# Designing a minibinder against a LytTR family regulator

An exposed histidine projects from a loop of the target, a LytTR family transcriptional regulator. It shares the binding site with leucines and prolines that offer nonpolar surface, and with arginines and aspartates that offer charge.

The target sequence, possibly a single domain: MAPRPKFLDRLPPRLYGAALYAVEAQDHYLQVYTSRGTDLILLRMSDAIDELGGIEGARVHRSWWIARSAIVKSIKTNGKAMLTLSGDLEVPVSRSYVRALRELGWI

The starting binder, 84 residues in three helices: SKEEEEKMDRIYSLYDQAQNAFNSGRKNGNVEELEAAIQLFEEIEKEFIAIGNEEESRRFSYLLRQRRRYIRYYIREVRRKRRQ

Backbone model:
Amino acid sequence: MAPRPKFLDRLPPRLYGAALYAVEAQDHYLQVYTSRGTDLILLRMSDAIDELGGIEGARVHRSWWIARSAIVKSIKTNGKAMLTLSGDLEVPVSRSYVRALRELGWI
Amino acid sequence: SKEEEEKMDRIYSLYDQAQNAFNSGRKNGNVEELEAAIQLFEEIEKEFIAIGNEEESRRFSYLLRQRRRYIRYYIREVRRKRRQ
Repeated sequence: MAPRPKFLDRLPPRLYGAALYAVEAQDHYLQVYTSRGTDLILLRMSDAIDELGGIEGARVHRSWWIARSAIVKSIKTNGKAMLTLSGDLEVPVSRSYVRALRELGWI
Repeated sequence: SKEEEEKMDRIYSLYDQAQNAFNSGRKNGNVEELEAAIQLFEEIEKEFIAIGNEEESRRFSYLLRQRRRYIRYYIREVRRKRRQ
């Protein structure tokens, strides 16, 4: 039994049990996107990524981490990509991350 | 700036403390821990307004008010259950 990622303890109880889709950095806080809604938490993206280690996902942009299971489709243009995630969320993939995602088979 | 980063480190630490107090108070049904979480979120809001830009401060103040309202609701639920 894998331990529950520490990151999930930061979410309010209304989001317990929700599927995590993405985390977006905005200034000093993170917007968290889930199957049951969103929330804002005060945490650095680098710390969040460390705490998300038990969920299959990746940073795809300086401001975005996404869960693998949330990816619905992708569109590639000029060495960049745009992901559509569950919940109709659109997430940019910067050039520096596109190659890694392609090698993983995610896009 | 260096001074701004030190203030933010303190604010991140207070936020973690507030979350821990809320989680522990919920787990144990402990009203004093829940009230401590409310006071910590109030302190965080004051500190953050002094540092953040206008839009960031407005969004975060809204978040912190919602957190405090939820905790106050939960305190009433703990007290209601004790009367049973």

All structures here are computed, so every effect on binding is a prediction and not a measurement. Each step alters the incumbent, the best binder so far, and its substitutions carry forward only if the result becomes the new incumbent.

## Step 1: Valine in place of Arg26

Arg26, on the binder's first helix, hydrogen-bonds to target Tyr16. With valine, predicted affinity is essentially unchanged. The shorter side chain makes no lasting contact, so the bond appears dispensable.

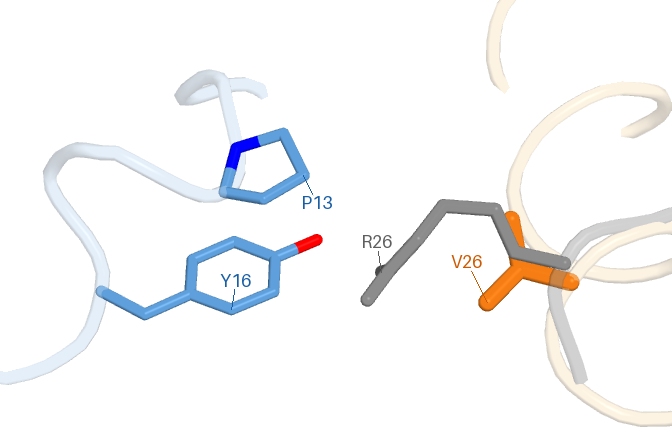
Valine (orange) in place of Arg26 (gray), with target Pro13 and Tyr16 (blue). Here and below, any dashes link polar atoms that lie close in one sampled model; some don't hold up in repeat predictions, and the text doesn't count them.

## Step 2: Glutamine in place of Tyr15

Tyr15, also on the first helix, rests against target Leu42. Glutamine is predicted to be tolerated. It still reaches Leu42, suggesting that this contact does not require a ring.

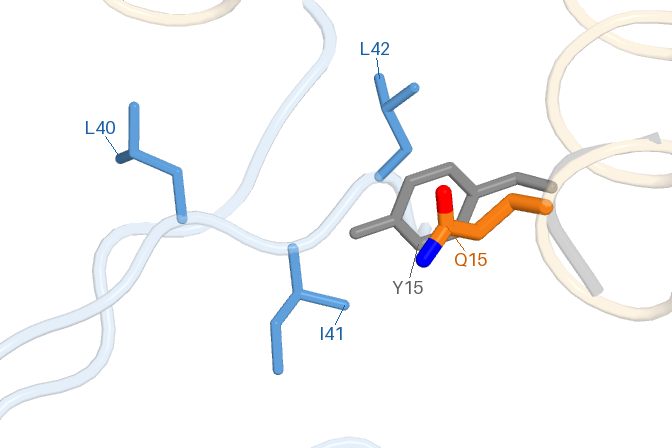
Glutamine in place of Tyr15, with target Leu40, Ile41 and Leu42.

## Step 3: Tyrosine in place of Arg59, phenylalanine in place of Tyr70

On the binder's third helix, Arg59 hydrogen-bonds to target Gln26, Tyr29 and Gln31, while Tyr70 lies against target Pro13. Predicted affinity falls. The binder cannot be placed reliably; losing arginine's hydrogen bonds is a plausible cause, but neither substitution is tested alone.

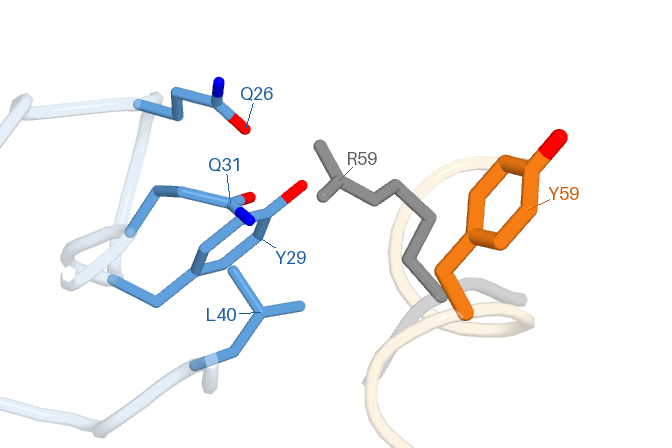
Tyrosine in place of Arg59, with target Gln26, Tyr29 and Gln31.

## Step 4: Lysine in place of Glu4

Glu4, early in the first helix, only grazes target His28. Reversing its charge leaves predicted affinity about level. Lysine finds no stable partner, and binder Glu56 loses packing and a backbone hydrogen bond with His28, apparently at little cost.

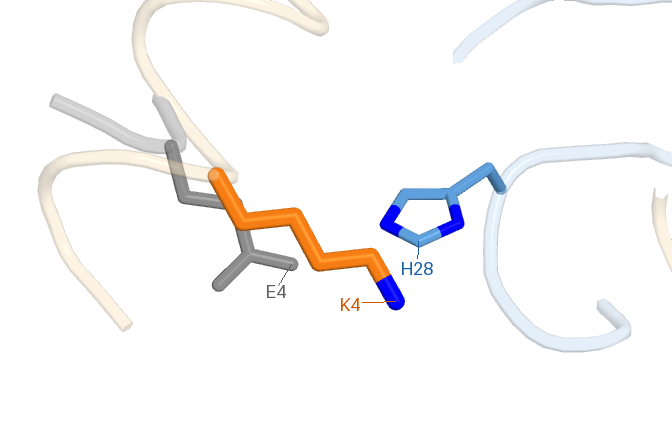
Lysine in place of Glu4, with target His28.

## Step 5: Arginine in place of Tyr15

The binder's Tyr15 ring covers target Leu42. With arginine here, predicted affinity falls sharply. No dependable model of the complex emerges. Since neutral glutamine is tolerated, the likely trouble is positive charge against a nonpolar patch flanked by target arginines.

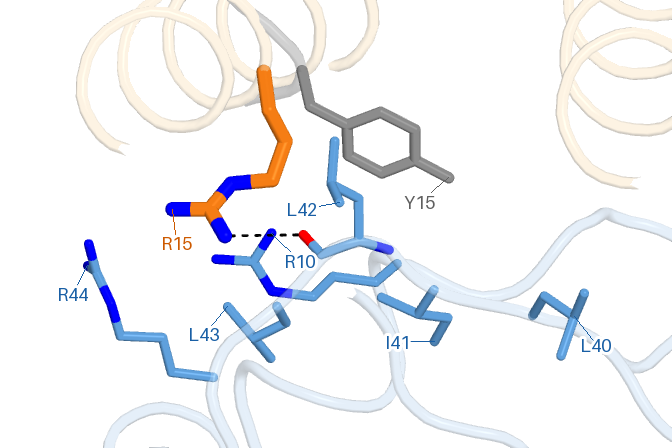
Arginine in place of Tyr15, with target Arg10, Leu42 and Arg44.

## Step 6: Tryptophan in place of Glu4, glutamine in place of Glu56

Glu4 skims target His28. Glu56, on the third helix, hydrogen-bonds to that histidine and touches target Tyr29 and the similarly charged Asp27. This design is predicted to bind worse. Its docking is uncertain, and the effect of tryptophan's bulk cannot be separated from that of removing either charge.

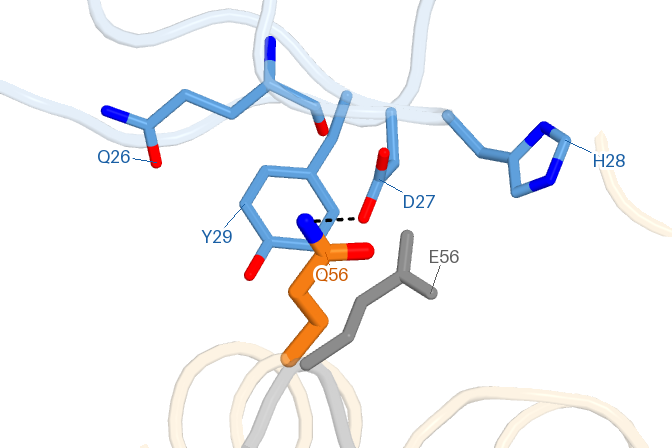
Glutamine in place of Glu56, with target Asp27, His28 and Tyr29.

## Step 7: Serine in place of Asp16, glutamate in place of Arg67

First-helix Asp16 forms a salt bridge with target Arg10. Third-helix Arg67 forms another with target Asp39 and hydrogen-bonds to the backbone of target Leu40. Together the substitutions are predicted to be tolerated. Serine hydrogen-bonds to Arg10, Glu67 disengages, and binder Tyr15 gains contact with target Ile41, which may offset the losses.

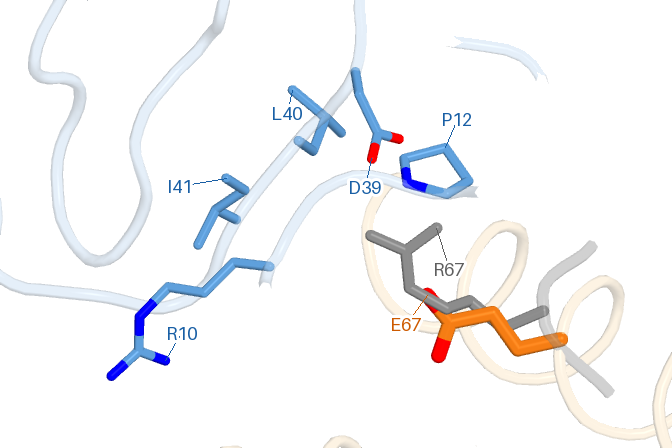
Glutamate in place of Arg67, with target Asp39, Leu40 and Ile41.

## Step 8: Arginine in place of Asp16

The incumbent's Asp16 still pairs with target Arg10. Arginine is expected to reduce affinity. The new contacts are unresolved, but setting two positive side chains face to face probably turns attraction into repulsion.

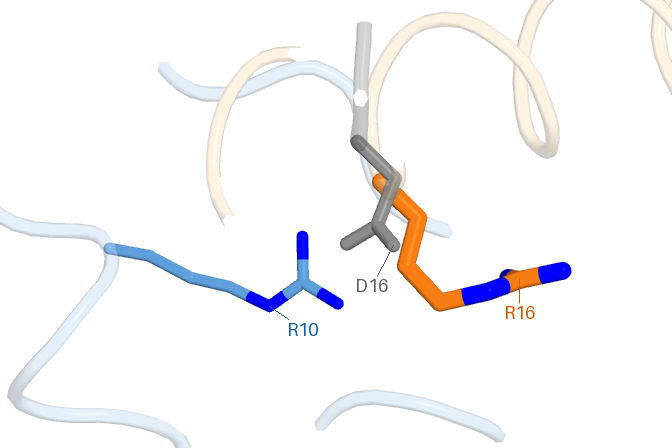
Arginine in place of Asp16, with target Arg10.

## Step 9: Histidine in place of Tyr12

From the first helix, Tyr12 hydrogen-bonds to the backbone of target His28 and nestles against target Leu42, Leu43 and Arg44. Predicted affinity is lower with histidine. The bound arrangement is unclear, though a smaller ring may be unable to span all these partners.

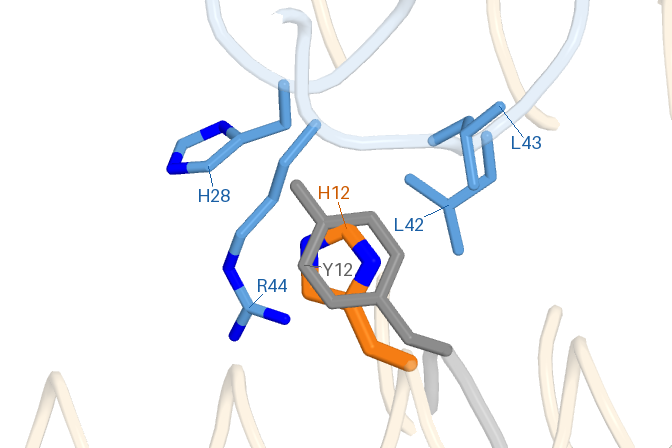
Histidine in place of Tyr12, with target His28, Leu42, Leu43 and Arg44.

## Step 10: Leucine in place of Asp16

Leucine is roughly the shape of Asp16, the binder's partner for target Arg10, but is nonpolar. The substitution is predicted to be damaging. Although no trustworthy geometry results, comparison with serine and arginine suggests that this position needs to accept a hydrogen bond from Arg10.

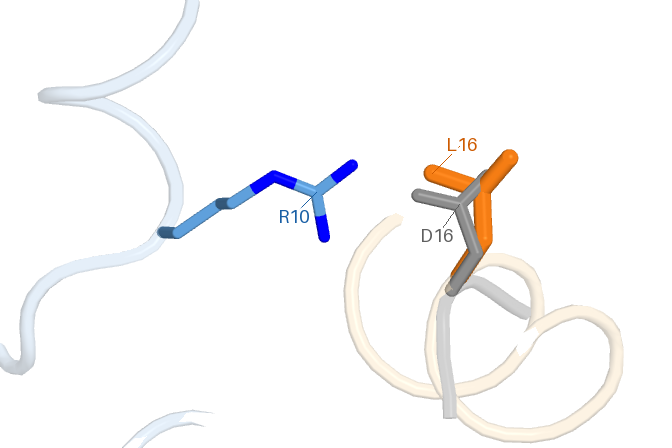
Leucine in place of Asp16, with target Arg10.

## Step 11: Glutamate in place of Gln66

Gln66, on the third helix, has no consistent contact with the target. With glutamate, predicted affinity rises greatly, and this design becomes the incumbent. Glu66 lies against target Arg14 and forms a salt bridge with it, despite the nearby negative charge of target Asp39. Binder Tyr70 also gains contact with target Pro12. Both changes may contribute, so the salt bridge need not be the whole explanation.

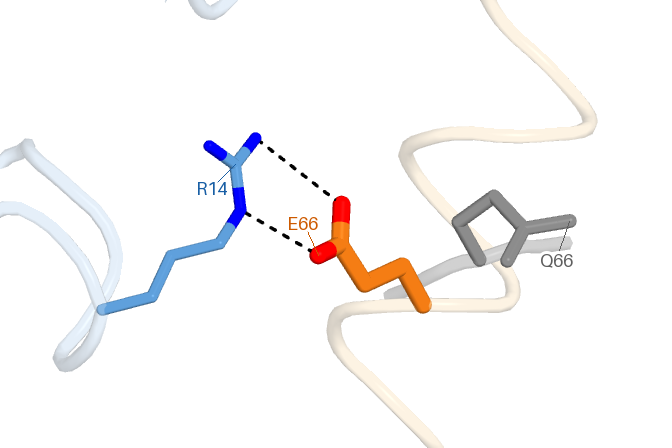
Glutamate in place of Gln66, with target Arg14.

## Step 12: Phenylalanine in place of Tyr15, valine in place of Gln19

A turn apart on the first helix, Tyr15 touches target Leu42 and Gln19 touches target Arg10. The pair is expected to enhance affinity, and both join the incumbent. Phe15 covers target Ile41 as well as Leu42, while Val19 stays against Arg10. Elsewhere, binder Glu4 gains a hydrogen bond to target His28, binder Phe48 reaches Leu42, and binder Arg59 loses its bond to target Gln26. Better nonpolar packing is a reasonable explanation, but neither substitution can be credited alone.

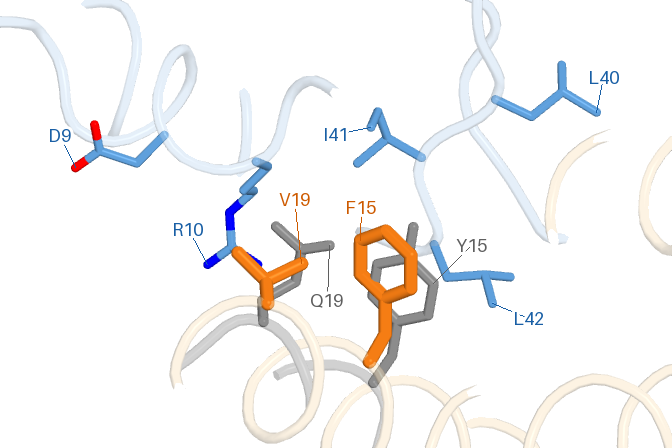
Phenylalanine in place of Tyr15 and valine in place of Gln19, with target Arg10, Ile41 and Leu42.

## Step 13: Phenylalanine in place of Glu56

In this incumbent, Glu56 touches target Tyr29 and sits near the negative charge of target Asp27. Predicted affinity holds steady. Phenylalanine meets target His28 and Tyr29, but binder Phe48 loses its contact with His28, so gains and losses may cancel.

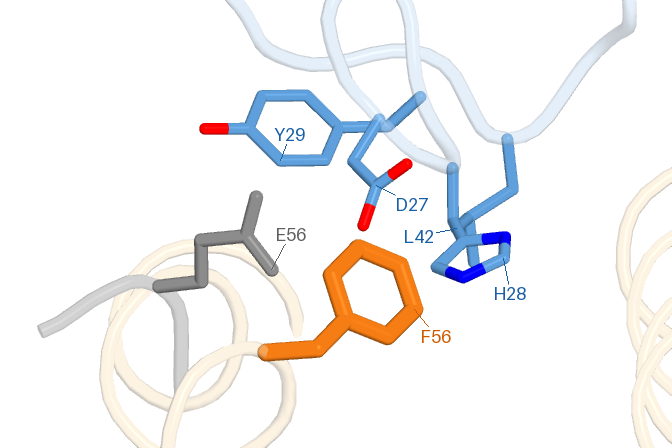
Phenylalanine in place of Glu56, with target Asp27, His28 and Tyr29.

## Step 14: Tryptophan in place of Tyr12

Binder Tyr12 still bridges the target's His28 backbone and its Leu42, Leu43 and Arg44. The tryptophan variant is predicted to bind worse. It keeps the hydrogen bond but loses contact with Leu43. With histidine also unfavorable, tyrosine's particular size and shape seem to matter.

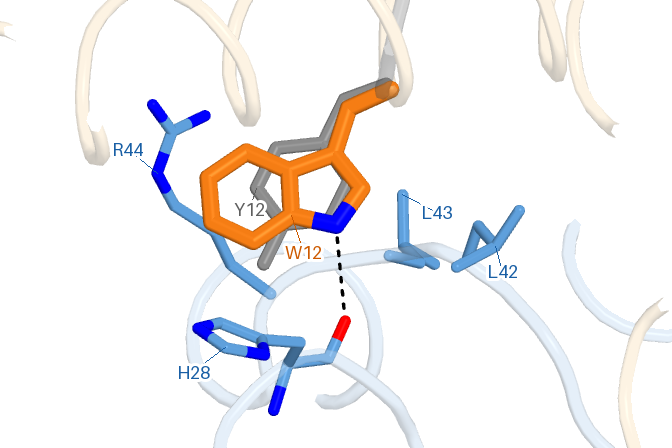
Tryptophan in place of Tyr12, with target His28, Leu42, Leu43 and Arg44.

## Step 15: Isoleucine in place of Leu63, glutamate in place of Arg67

Third-helix Leu63 leans on target Leu40, while Arg67 now engages the target's Arg10 backbone, Pro12 and Asp39. Predicted affinity falls. Isoleucine retains the Leu40 contact, but Glu67 brings negative charge close to Asp39, and binder Glu66 loses its salt bridge. Glu67 is tolerated in step 7, where position 66 is neutral, so crowded acids may be responsible, although isoleucine could also contribute.

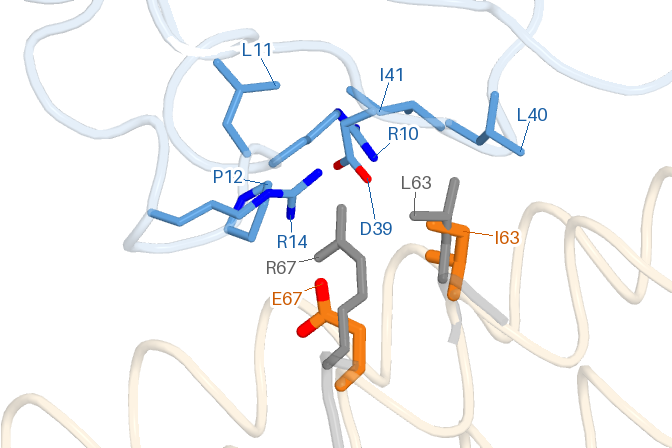
Isoleucine in place of Leu63 and glutamate in place of Arg67, with target Arg14, Asp39 and Leu40.

## Step 16: Aspartate in place of Tyr70

The binder's Tyr70 lies across target Pro12 and Pro13. Aspartate makes little difference to predicted affinity. It only brushes the prolines, while binder Arg26 regains its hydrogen bond to target Tyr16. Either the ring contributes little or shifts elsewhere compensate.

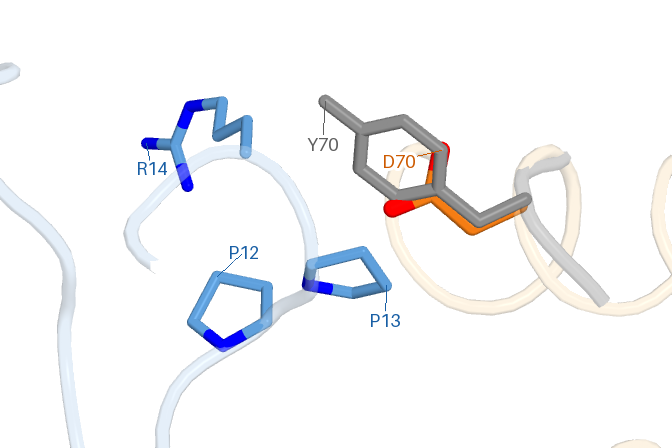
Aspartate in place of Tyr70, with target Pro12, Pro13 and Arg14.

## Step 17: Valine in place of Phe60

Phe60, on the third helix, contacts target Leu40 and Leu42. Valine is predicted to be advantageous and enters the incumbent. It touches target Tyr29 and Leu42; binder Glu56 gains a hydrogen bond to the backbone of target His28, while binder Ile11 leaves Leu42. The smaller side chain perhaps lets the helix settle more comfortably against the histidine's loop.

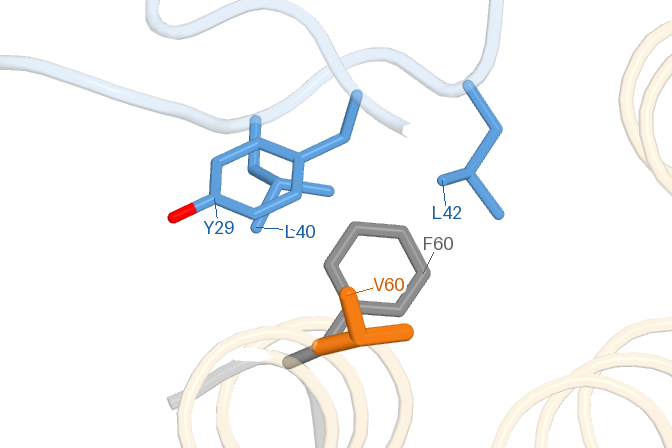
Valine in place of Phe60, with target Tyr29, Leu40 and Leu42.

## Step 18: Glutamate in place of Asp9, lysine in place of Tyr74

First-helix Asp9 forms a salt bridge with target Arg44, and third-helix Tyr74 touches target Pro13. Predicted affinity scarcely moves. Glu9 hardly reaches Arg44, Lys74 has no regular partner, and binder Arg67 picks up target Pro12. The lost contacts appear to be secondary.

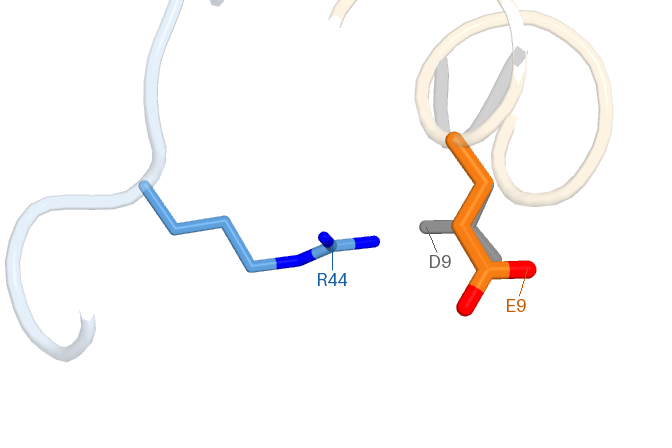
Glutamate in place of Asp9, with target Arg44.

## Step 19: Leucine in place of Glu56, arginine in place of Glu66

Binder Glu56 hydrogen-bonds to target Asp27 and His28, and binder Glu66 pairs with target Arg14. The combination is predicted to be tolerated. Leu56 rests on target His28 and Tyr29, Arg66 sits near the positive Arg14, and binder Val60 loses its packing. Given step 11, the contacts do not explain this result. Leucine might offset a loss, or the salt bridge might matter less in this incumbent.

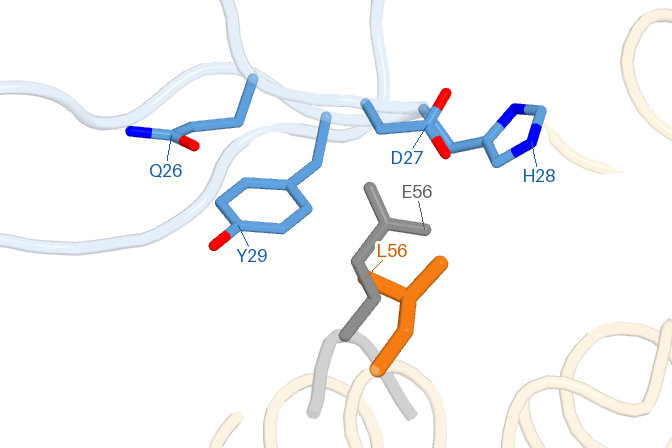
Leucine in place of Glu56, with target Asp27, His28 and Tyr29.

## The final design

The best design is the incumbent from step 17, carrying Phe15, Val19, Val60 and Glu66. Its predicted affinity is far higher than the starting binder's, and its interface is modeled with confidence.

Its sequence: SKEEEEKMDRIYSLFDQAVNAFNSGRKNGNVEELEAAIQLFEEIEKEFIAIGNEEESRRVSYLLRERRRYIRYYIREVRRKRRQ

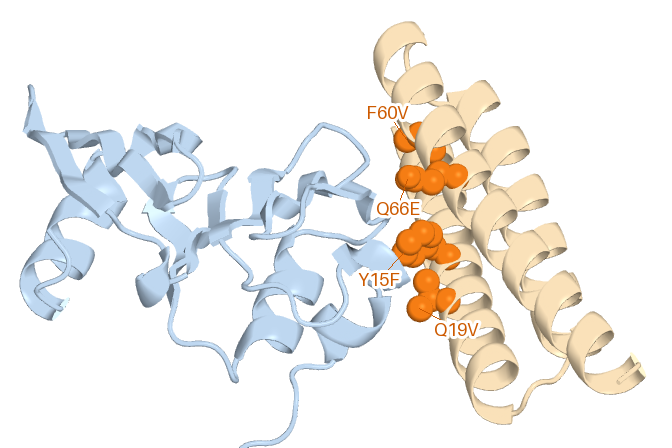
The final complex, with the target pale blue, the binder pale orange and side chains that differ from the start as orange spheres.

## What this target wants

The predictions favor a fitted nonpolar surface around target Leu42. On the binder, that means tyrosine at position 12, a compact valine at 60, and phenylalanine at 15 together with valine at 19. Around this center, they favor a hydrogen-bond acceptor at 16 for target Arg10 and glutamate at 66 near target Arg14, although arginine at 66 is tolerated alongside leucine at 56. Keeping binder Arg59, Leu63 and Arg67 looks prudent, on the evidence of paired substitutions only. Binder positions 26, 56 and 70 each accept at least one very different side chain.

The changes to avoid, by these predictions, are histidine or tryptophan at 12, positive charge at 15 or 16, a nonpolar side chain at 16, and probably adjacent acids at 66 and 67 facing target Asp39.